Engineer: Here are the two chains, each numbered sequentially.
Target, a transcriptional regulator from Acidimicrobiales, perhaps one domain of it: MTLPTVLMSVRSPHVERLLSGEKTVELRRRRWRVPDGSSVLLYGSRKERAIVGSLVVKATTDGSPTAIWNAHGRASGLTRSEFRRYFDGAENAVAIEVCDVRSLEDPLTLDELRRRNPRFHVPQSYRFVPPDELAIVLNGERAQLLP
Starting binder, a 94-residue minibinder: MLSLEEGLKELLEKAPSYKEALEKGDKEAIDDFIETHPPLANRFAKELDVSDEVLDRVFGDENFDEIKDAELYKFIVEKAEYMLKVVEEIKANQ
What does the site look like?

Analyst: It is rich in arginine. Target residues R28 to R31 and R33 lie close together, with R11, R114, R119 and R127 also in the site. H121, Q124, S125 and Y126 add polar and aromatic surface, while D88, E91 and E133 supply some negative charge. The binder meets it mainly through helices 2 and 3 and the loop before helix 4. Every structure and every outcome we discuss is the output of a prediction model, not a laboratory measurement.

Engineer: The starting binder is the reference, then. I would like to know how the V58L mutant compares with it in predicted affinity for the target.

Analyst: V58 is in helix 3, where its backbone hydrogen-bonds to target Q124. The mutant is predicted to fall far short, so the reference stays. The model finds no reliable placement for L58. Leucine is bulkier than valine, so a size limit here is a plausible inference.

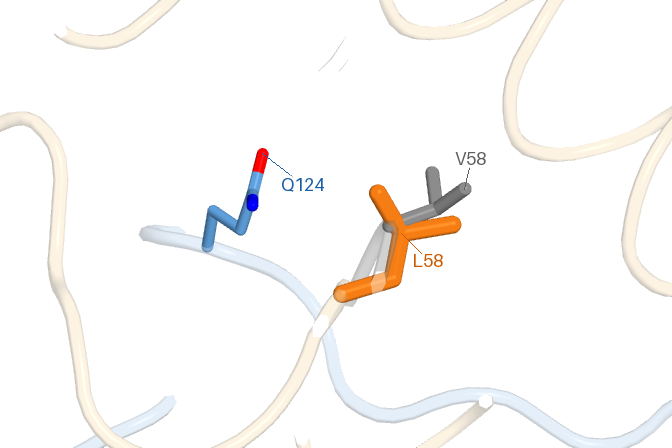
V58L near target Q124, with the old side chain in gray, the new one in orange and the target in blue. These views use one predicted model apiece and draw its polar contacts as dashes; the text counts only contacts that most of the models share.

Engineer: How does D31P with A45S and E66D look for binding?

Analyst: In helix 2, D31 sits against target R31 and A45 against H121. E66, in the loop before helix 4, forms a salt bridge with R11. The prediction is very poor, and the reference is kept. No dependable pose emerges. Proline removes the negative charge facing R31, which may contribute, but the three substitutions cannot be separated.

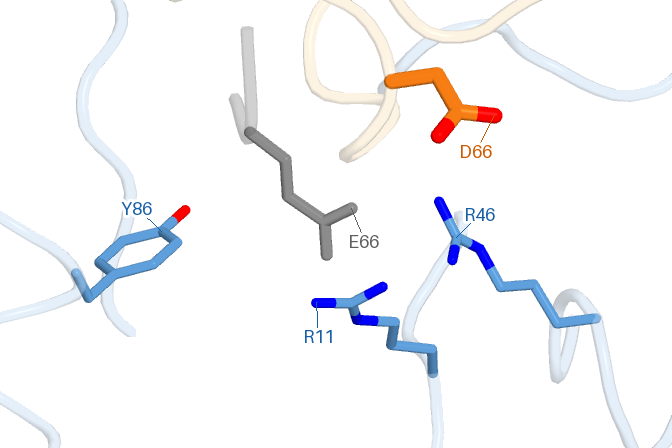
E66D laid onto the earlier design's pose, with target R11, R46 and Y86.

Engineer: Where does the K27N, L72E, K79S mutant stand relative to the reference in predicted binding?

Analyst: K27, in a loop, touches target N92. In helix 4, L72 lightly meets R30 and K79 lightly meets Q124. The mutant is predicted to be behind the reference, which stays. The new side chains have no trustworthy positions. A negative charge near R30 might have been expected to help, so simple charge matching does not explain this result.

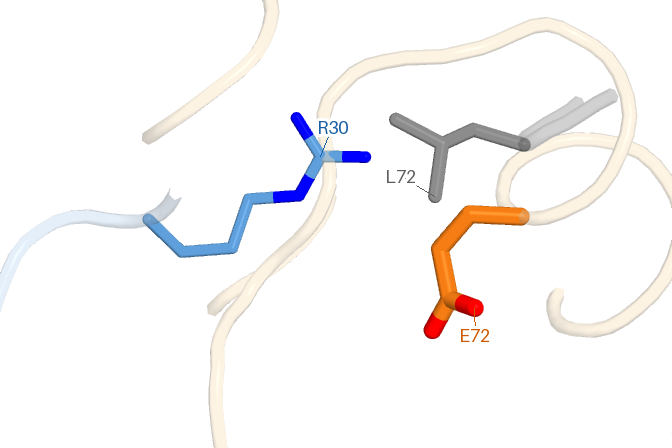
L72E laid onto the earlier design's pose, with target R30.

Engineer: Would L48V plus E66Y be a stronger or a weaker candidate?

Analyst: L48 in helix 2 has only slight contact with target R119, while E66 holds its salt bridge with R11. Weaker, according to the prediction, so the reference is unchanged. The modelled interface is not reliable enough to read. Tyrosine cannot replace glutamate's charge beside R11, a possible reason, though L48V changed too.

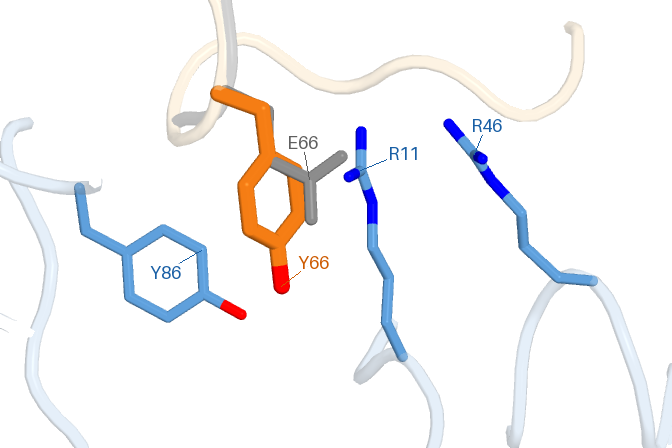
E66Y with target R11, R46 and Y86.

Engineer: Does combining D61S and D65K weaken the interaction?

Analyst: Both are loop residues. D61 rests against target R46. D65 has a salt bridge with R28, a hydrogen bond to S125 and a backbone hydrogen bond to Y86. Yes, the predicted interaction is much weaker, and the reference remains. No firm pose survives. Lysine would bring positive charge towards R28, a likely source of repulsion, but D61S may share the blame.

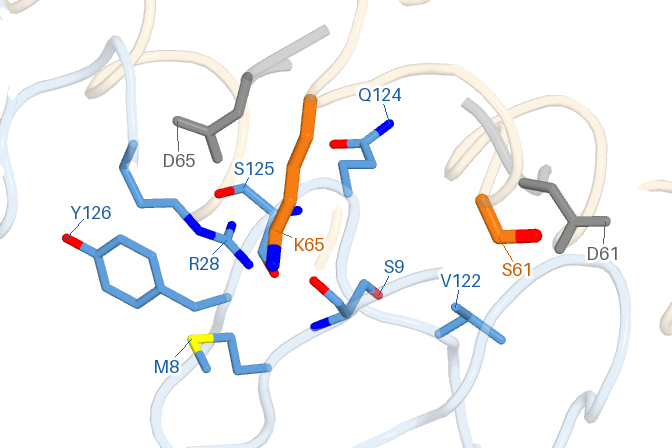
D65K and D61S laid onto the earlier design's pose, with target M8, S9, R28, V122, Q124, S125 and Y126.

Engineer: How does the N42L, A45Q, L48E mutant compare in predicted affinity?

Analyst: All three sites are in helix 2. N42 hydrogen-bonds to target H121, A45 also touches H121, and L48 lightly meets R119. The mutant is predicted to fall far short, leaving the reference in place. The new contacts cannot be assigned with confidence. Leucine's side chain cannot hydrogen-bond to H121, which may matter, though the other two changes are not ruled out.

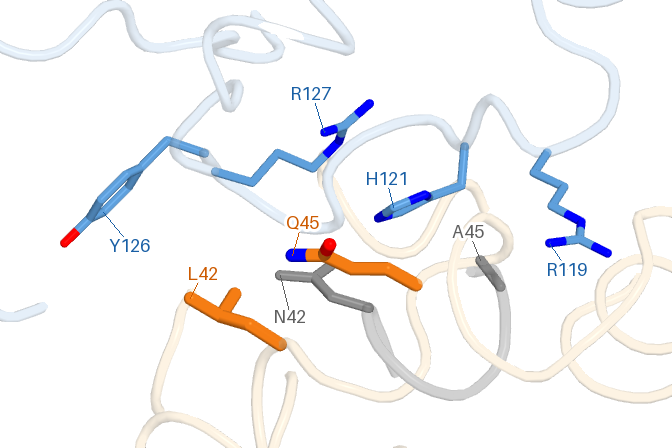
N42L and A45Q laid onto the earlier design's pose, with target R119, H121, Y126 and R127.

Engineer: How do D52W, F59W and E66D look together?

Analyst: In helix 3, D52 lies against target R114 and F59 covers H121 and Q124. E66 pairs with R11. Poor: binding is predicted to deteriorate, and the reference holds. The model gives no secure interface. D52W removes a negative charge near R114, a possible cause, but the bulkier aromatic at 59 and the shorter acid at 66 came with it.

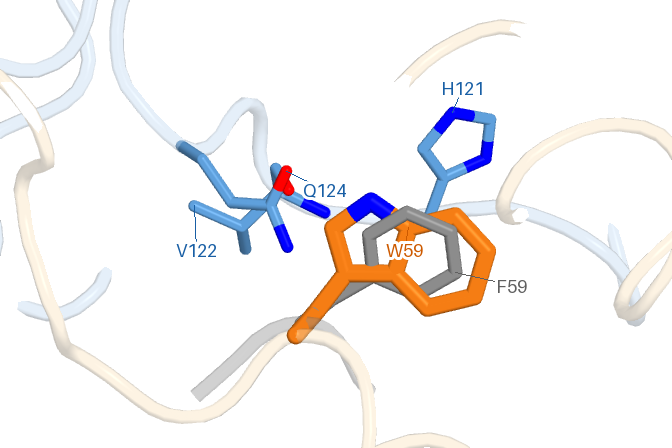
F59W with target H121, V122 and Q124.

Engineer: Where does I34W with E66D stand?

Analyst: I34, in helix 2, touches target R30, and E66 has its salt bridge with R11. This mutant is predicted to be ahead, and it becomes the reference. W34 still meets R30, and D66 keeps the salt bridge while losing some of glutamate's other contact with R11. These contacts do not explain the gain, and neither substitution can claim it alone.

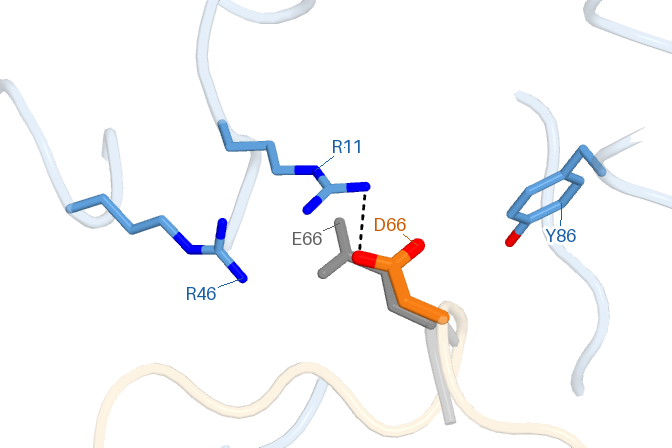
E66D with target R11, R46 and Y86.

Engineer: Starting from that, would P38F, N42D and D49G make a stronger or a weaker candidate?

Analyst: P38 in helix 2 has no consistent target contact. N42 hydrogen-bonds to H121, and D49, in the loop after that helix, only grazes R119. Stronger, by prediction, so this is the new reference. F38 now reaches target Q124 and S125, D42 keeps the bond to H121, and G49 changes little. Elsewhere, D31 gains a salt bridge with R31, and W34 reaches Y126. Phenylalanine's larger nonpolar surface may help, but the credit is shared.

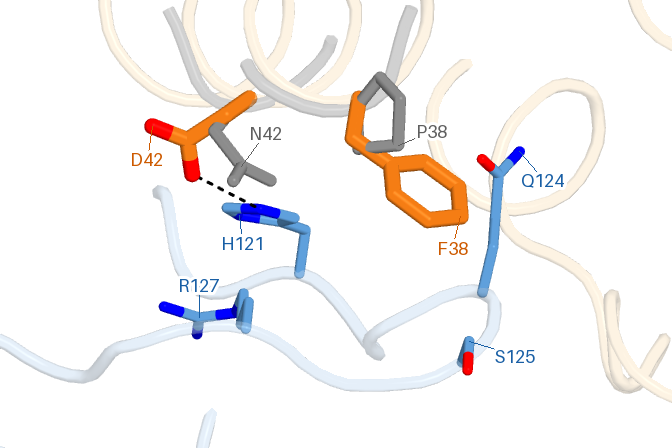
N42D and P38F with target H121, Q124, S125 and R127.

Engineer: Does E35Y with D42E weaken the interaction?

Analyst: E35 in helix 2 forms salt bridges with target R31 and R33, and D42 bonds to H121. Yes, the predicted loss is large, so the reference stands. Neither new side chain is placed reliably. Tyrosine lacks the negative charge that faces two arginines, a likely problem, although D42E is not cleared.

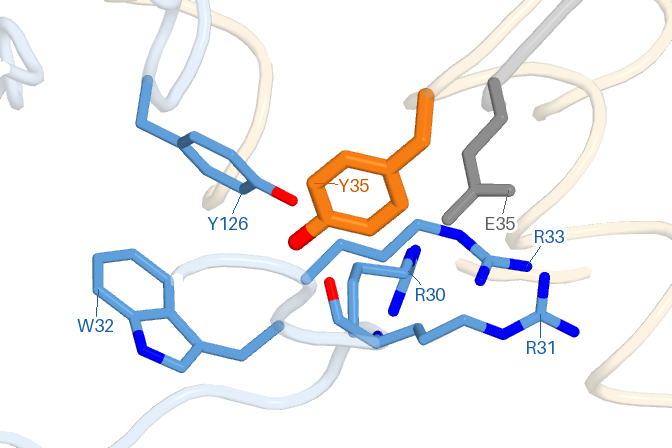
E35Y laid onto the earlier design's pose, with target R30, R31, W32, R33 and Y126.

Engineer: And how does E35D plus V58P compare with the reference in predicted affinity?

Analyst: The same E35 salt bridges are at stake, along with V58's backbone hydrogen bond to target Q124. The mutant is predicted to fall far short, and the reference does not move. Again there is no dependable pose. Proline is usually a poor fit within a helix, which may be the trouble at 58, but aspartate's shorter reach at 35 could also matter.

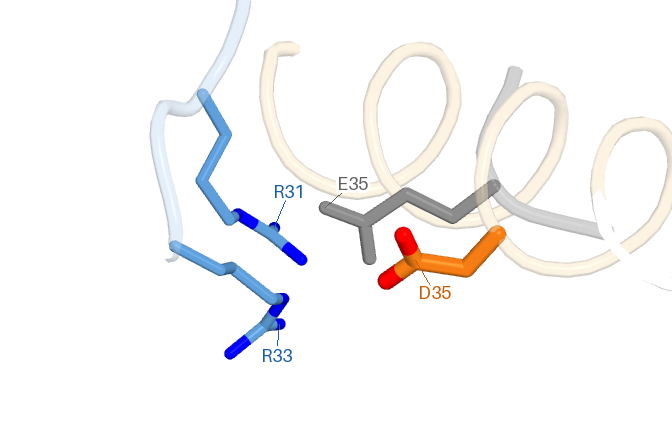
E35D laid onto the earlier design's pose, with target R31 and R33.

Engineer: How do L11I, T36A and E88K look for binding?

Analyst: These residues, in helices 1, 2 and 4 respectively, make no consistent contact with the target. Promising: binding is predicted to improve, and the mutant becomes the reference. The new residues do not touch the target either. Elsewhere, W34 gains S125, F38 trades Q124 for R127, and D65 reaches R30, while D31 loses its salt bridge with R31 and K27 loses N92. With gains and losses mixed, the contacts do not account for the improvement.

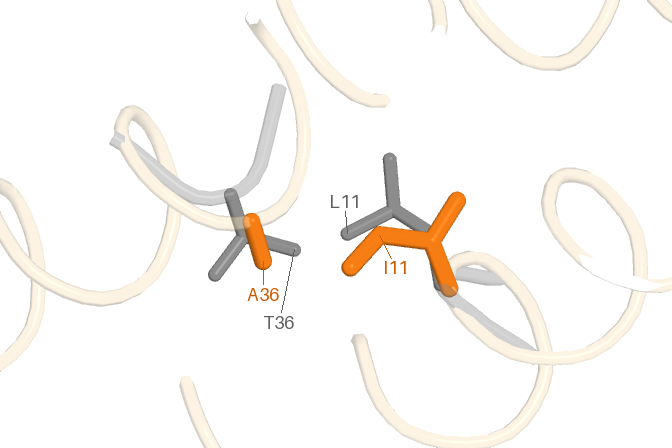
L11I and T36A, with no target residue close enough to be drawn.

Engineer: Where does E47D stand against this reference?

Analyst: E47, in helix 2, makes only slight contact with target R119. The mutant is predicted to be behind, so the reference is retained. D47 meets R119 just as lightly. W34 loses S125 and Y126, and D31 loses its hydrogen bond to the backbone of R31, though F38 gains S125. Aspartate keeps the charge but is shorter, so reach may matter; the mixed contacts leave that uncertain.

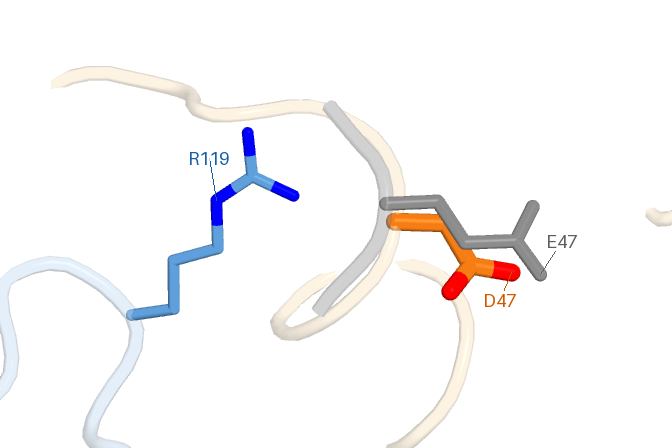
E47D with target R119.

Engineer: Would E28K be a stronger or a weaker candidate?

Analyst: E28 in helix 2 has a salt bridge with target R31. Much weaker, by prediction, and the reference stays. K28 makes no consistent target contact, and D31, F38 and D65 each lose a contact as well. As the only substitution, it points to charge: lysine probably repels R31 where glutamate attracted it.

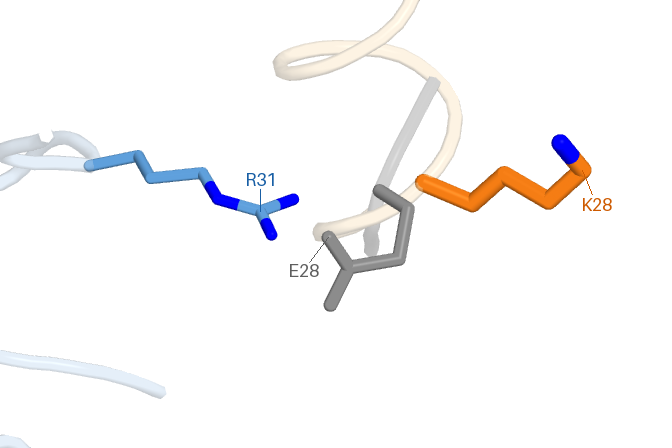
E28K with target R31.

Engineer: Does W34V weaken the interaction?

Analyst: W34 touches target S125 and Y126. No, the interaction is predicted to tighten, and this mutant becomes the reference. V34 has only slight contact with R30, and F38 loses R127. Binding is thus predicted to improve with fewer contacts, which the contacts themselves cannot explain.

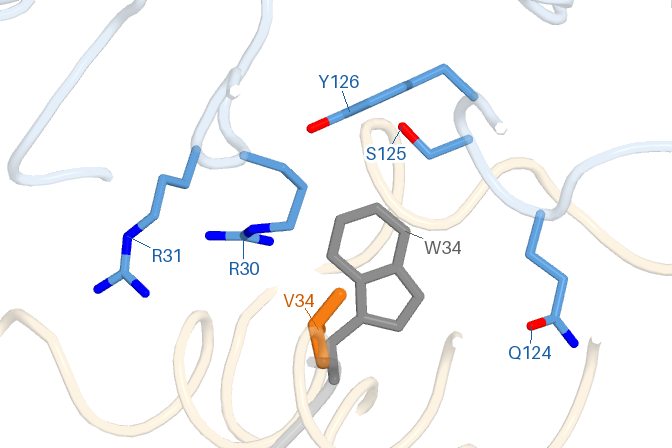
W34V with target R30, R31, Q124, S125 and Y126.

Engineer: How does the N63T, F64N, L72W mutant compare in predicted affinity?

Analyst: In the loop, the side chain of N63 hydrogen-bonds to the backbone of target S9, while F64 covers Q124 and pairs with it backbone to backbone. L72, in helix 4, touches R30. The mutant is predicted to fall far short, so the reference is kept. T63 touches S9 and V10 without that hydrogen bond, N64 meets S125 instead of Q124, and W72 stays on R30. Replacing a large aromatic with a small polar residue at 64 may be costly, but three changes are entangled.

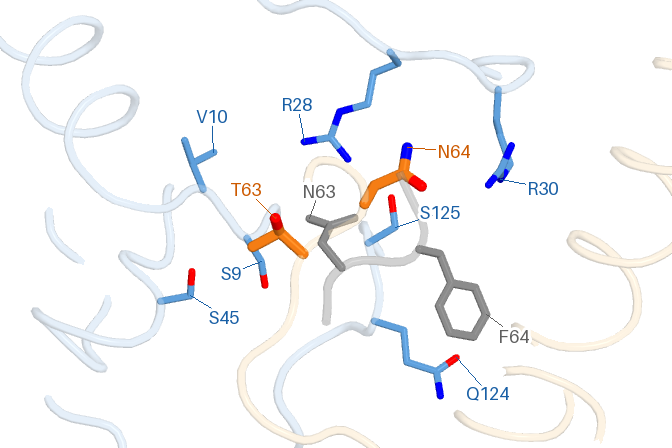
F64N and N63T with target S9, V10, R28, R30, S45, Q124 and S125.

Engineer: How does D52K look?

Analyst: D52, in helix 3, contacts target R114 and forms a salt bridge with it. Poor: binding is predicted to deteriorate, and the reference remains. K52 still touches R114, but the salt bridge is gone. Placing two positive charges together is the likely fault.

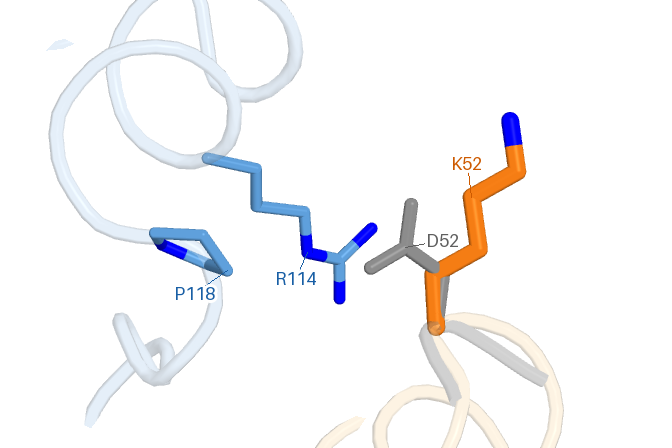
D52K with target R114 and P118.

Engineer: Which design finishes as the best?

Analyst: The W34V mutant, which is predicted to bind far better than the starting binder. It carries L11I, I34V, T36A, P38F, N42D, D49G, E66D and E88K.
Final binder: MLSLEEGLKEILEKAPSYKEALEKGDKEAIDDFVEAHFPLADRFAKELGVSDEVLDRVFGDENFDDIKDAELYKFIVEKAEYMLKVVKEIKANQ

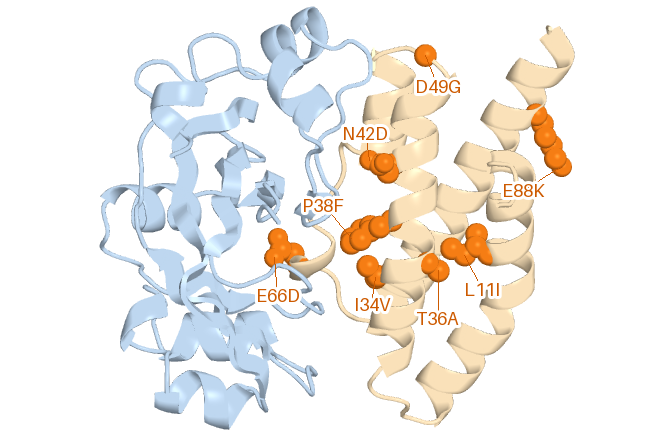
The whole final complex, with the target in pale blue, the binder in pale orange and the side chains that differ from the start as orange spheres.

Engineer: So what does this target want from a binder?

Analyst: Above all, the predictions favor negative side chains facing its arginines. In the final model, E28, D31, D32 and E35 serve the R30 to R33 stretch, D52 and D56 serve R114, D65 serves R28, D66 serves R11, and D69 serves R29 and R30. Lysine is best avoided at 28 and 52, where it was tested alone, and probably at 65, where D61S accompanied it. Changes at 35 went badly twice, each time with a partner. At 66, aspartate appears in both better and worse combinations, so it seems tolerated rather than decisive.

Around H121 and Q124, the model favors an aromatic at 59 and 64, and a hydrogen-bonding side chain at 42, where asparagine and aspartate both serve. Phenylalanine at 38 looks useful, though it arrived with other changes. Valine at 58 is worth keeping, since leucine alone is predicted to be much worse. Lysine does have a place opposite the target's acids, as with K46 near E133 and K68 near D88.

Two cautions remain. Position 34 ends best as valine despite its sparse contacts, and E47D is unfavorable despite barely changing its own. Counting contacts is therefore not enough, and whether any of these designs really binds is unknown.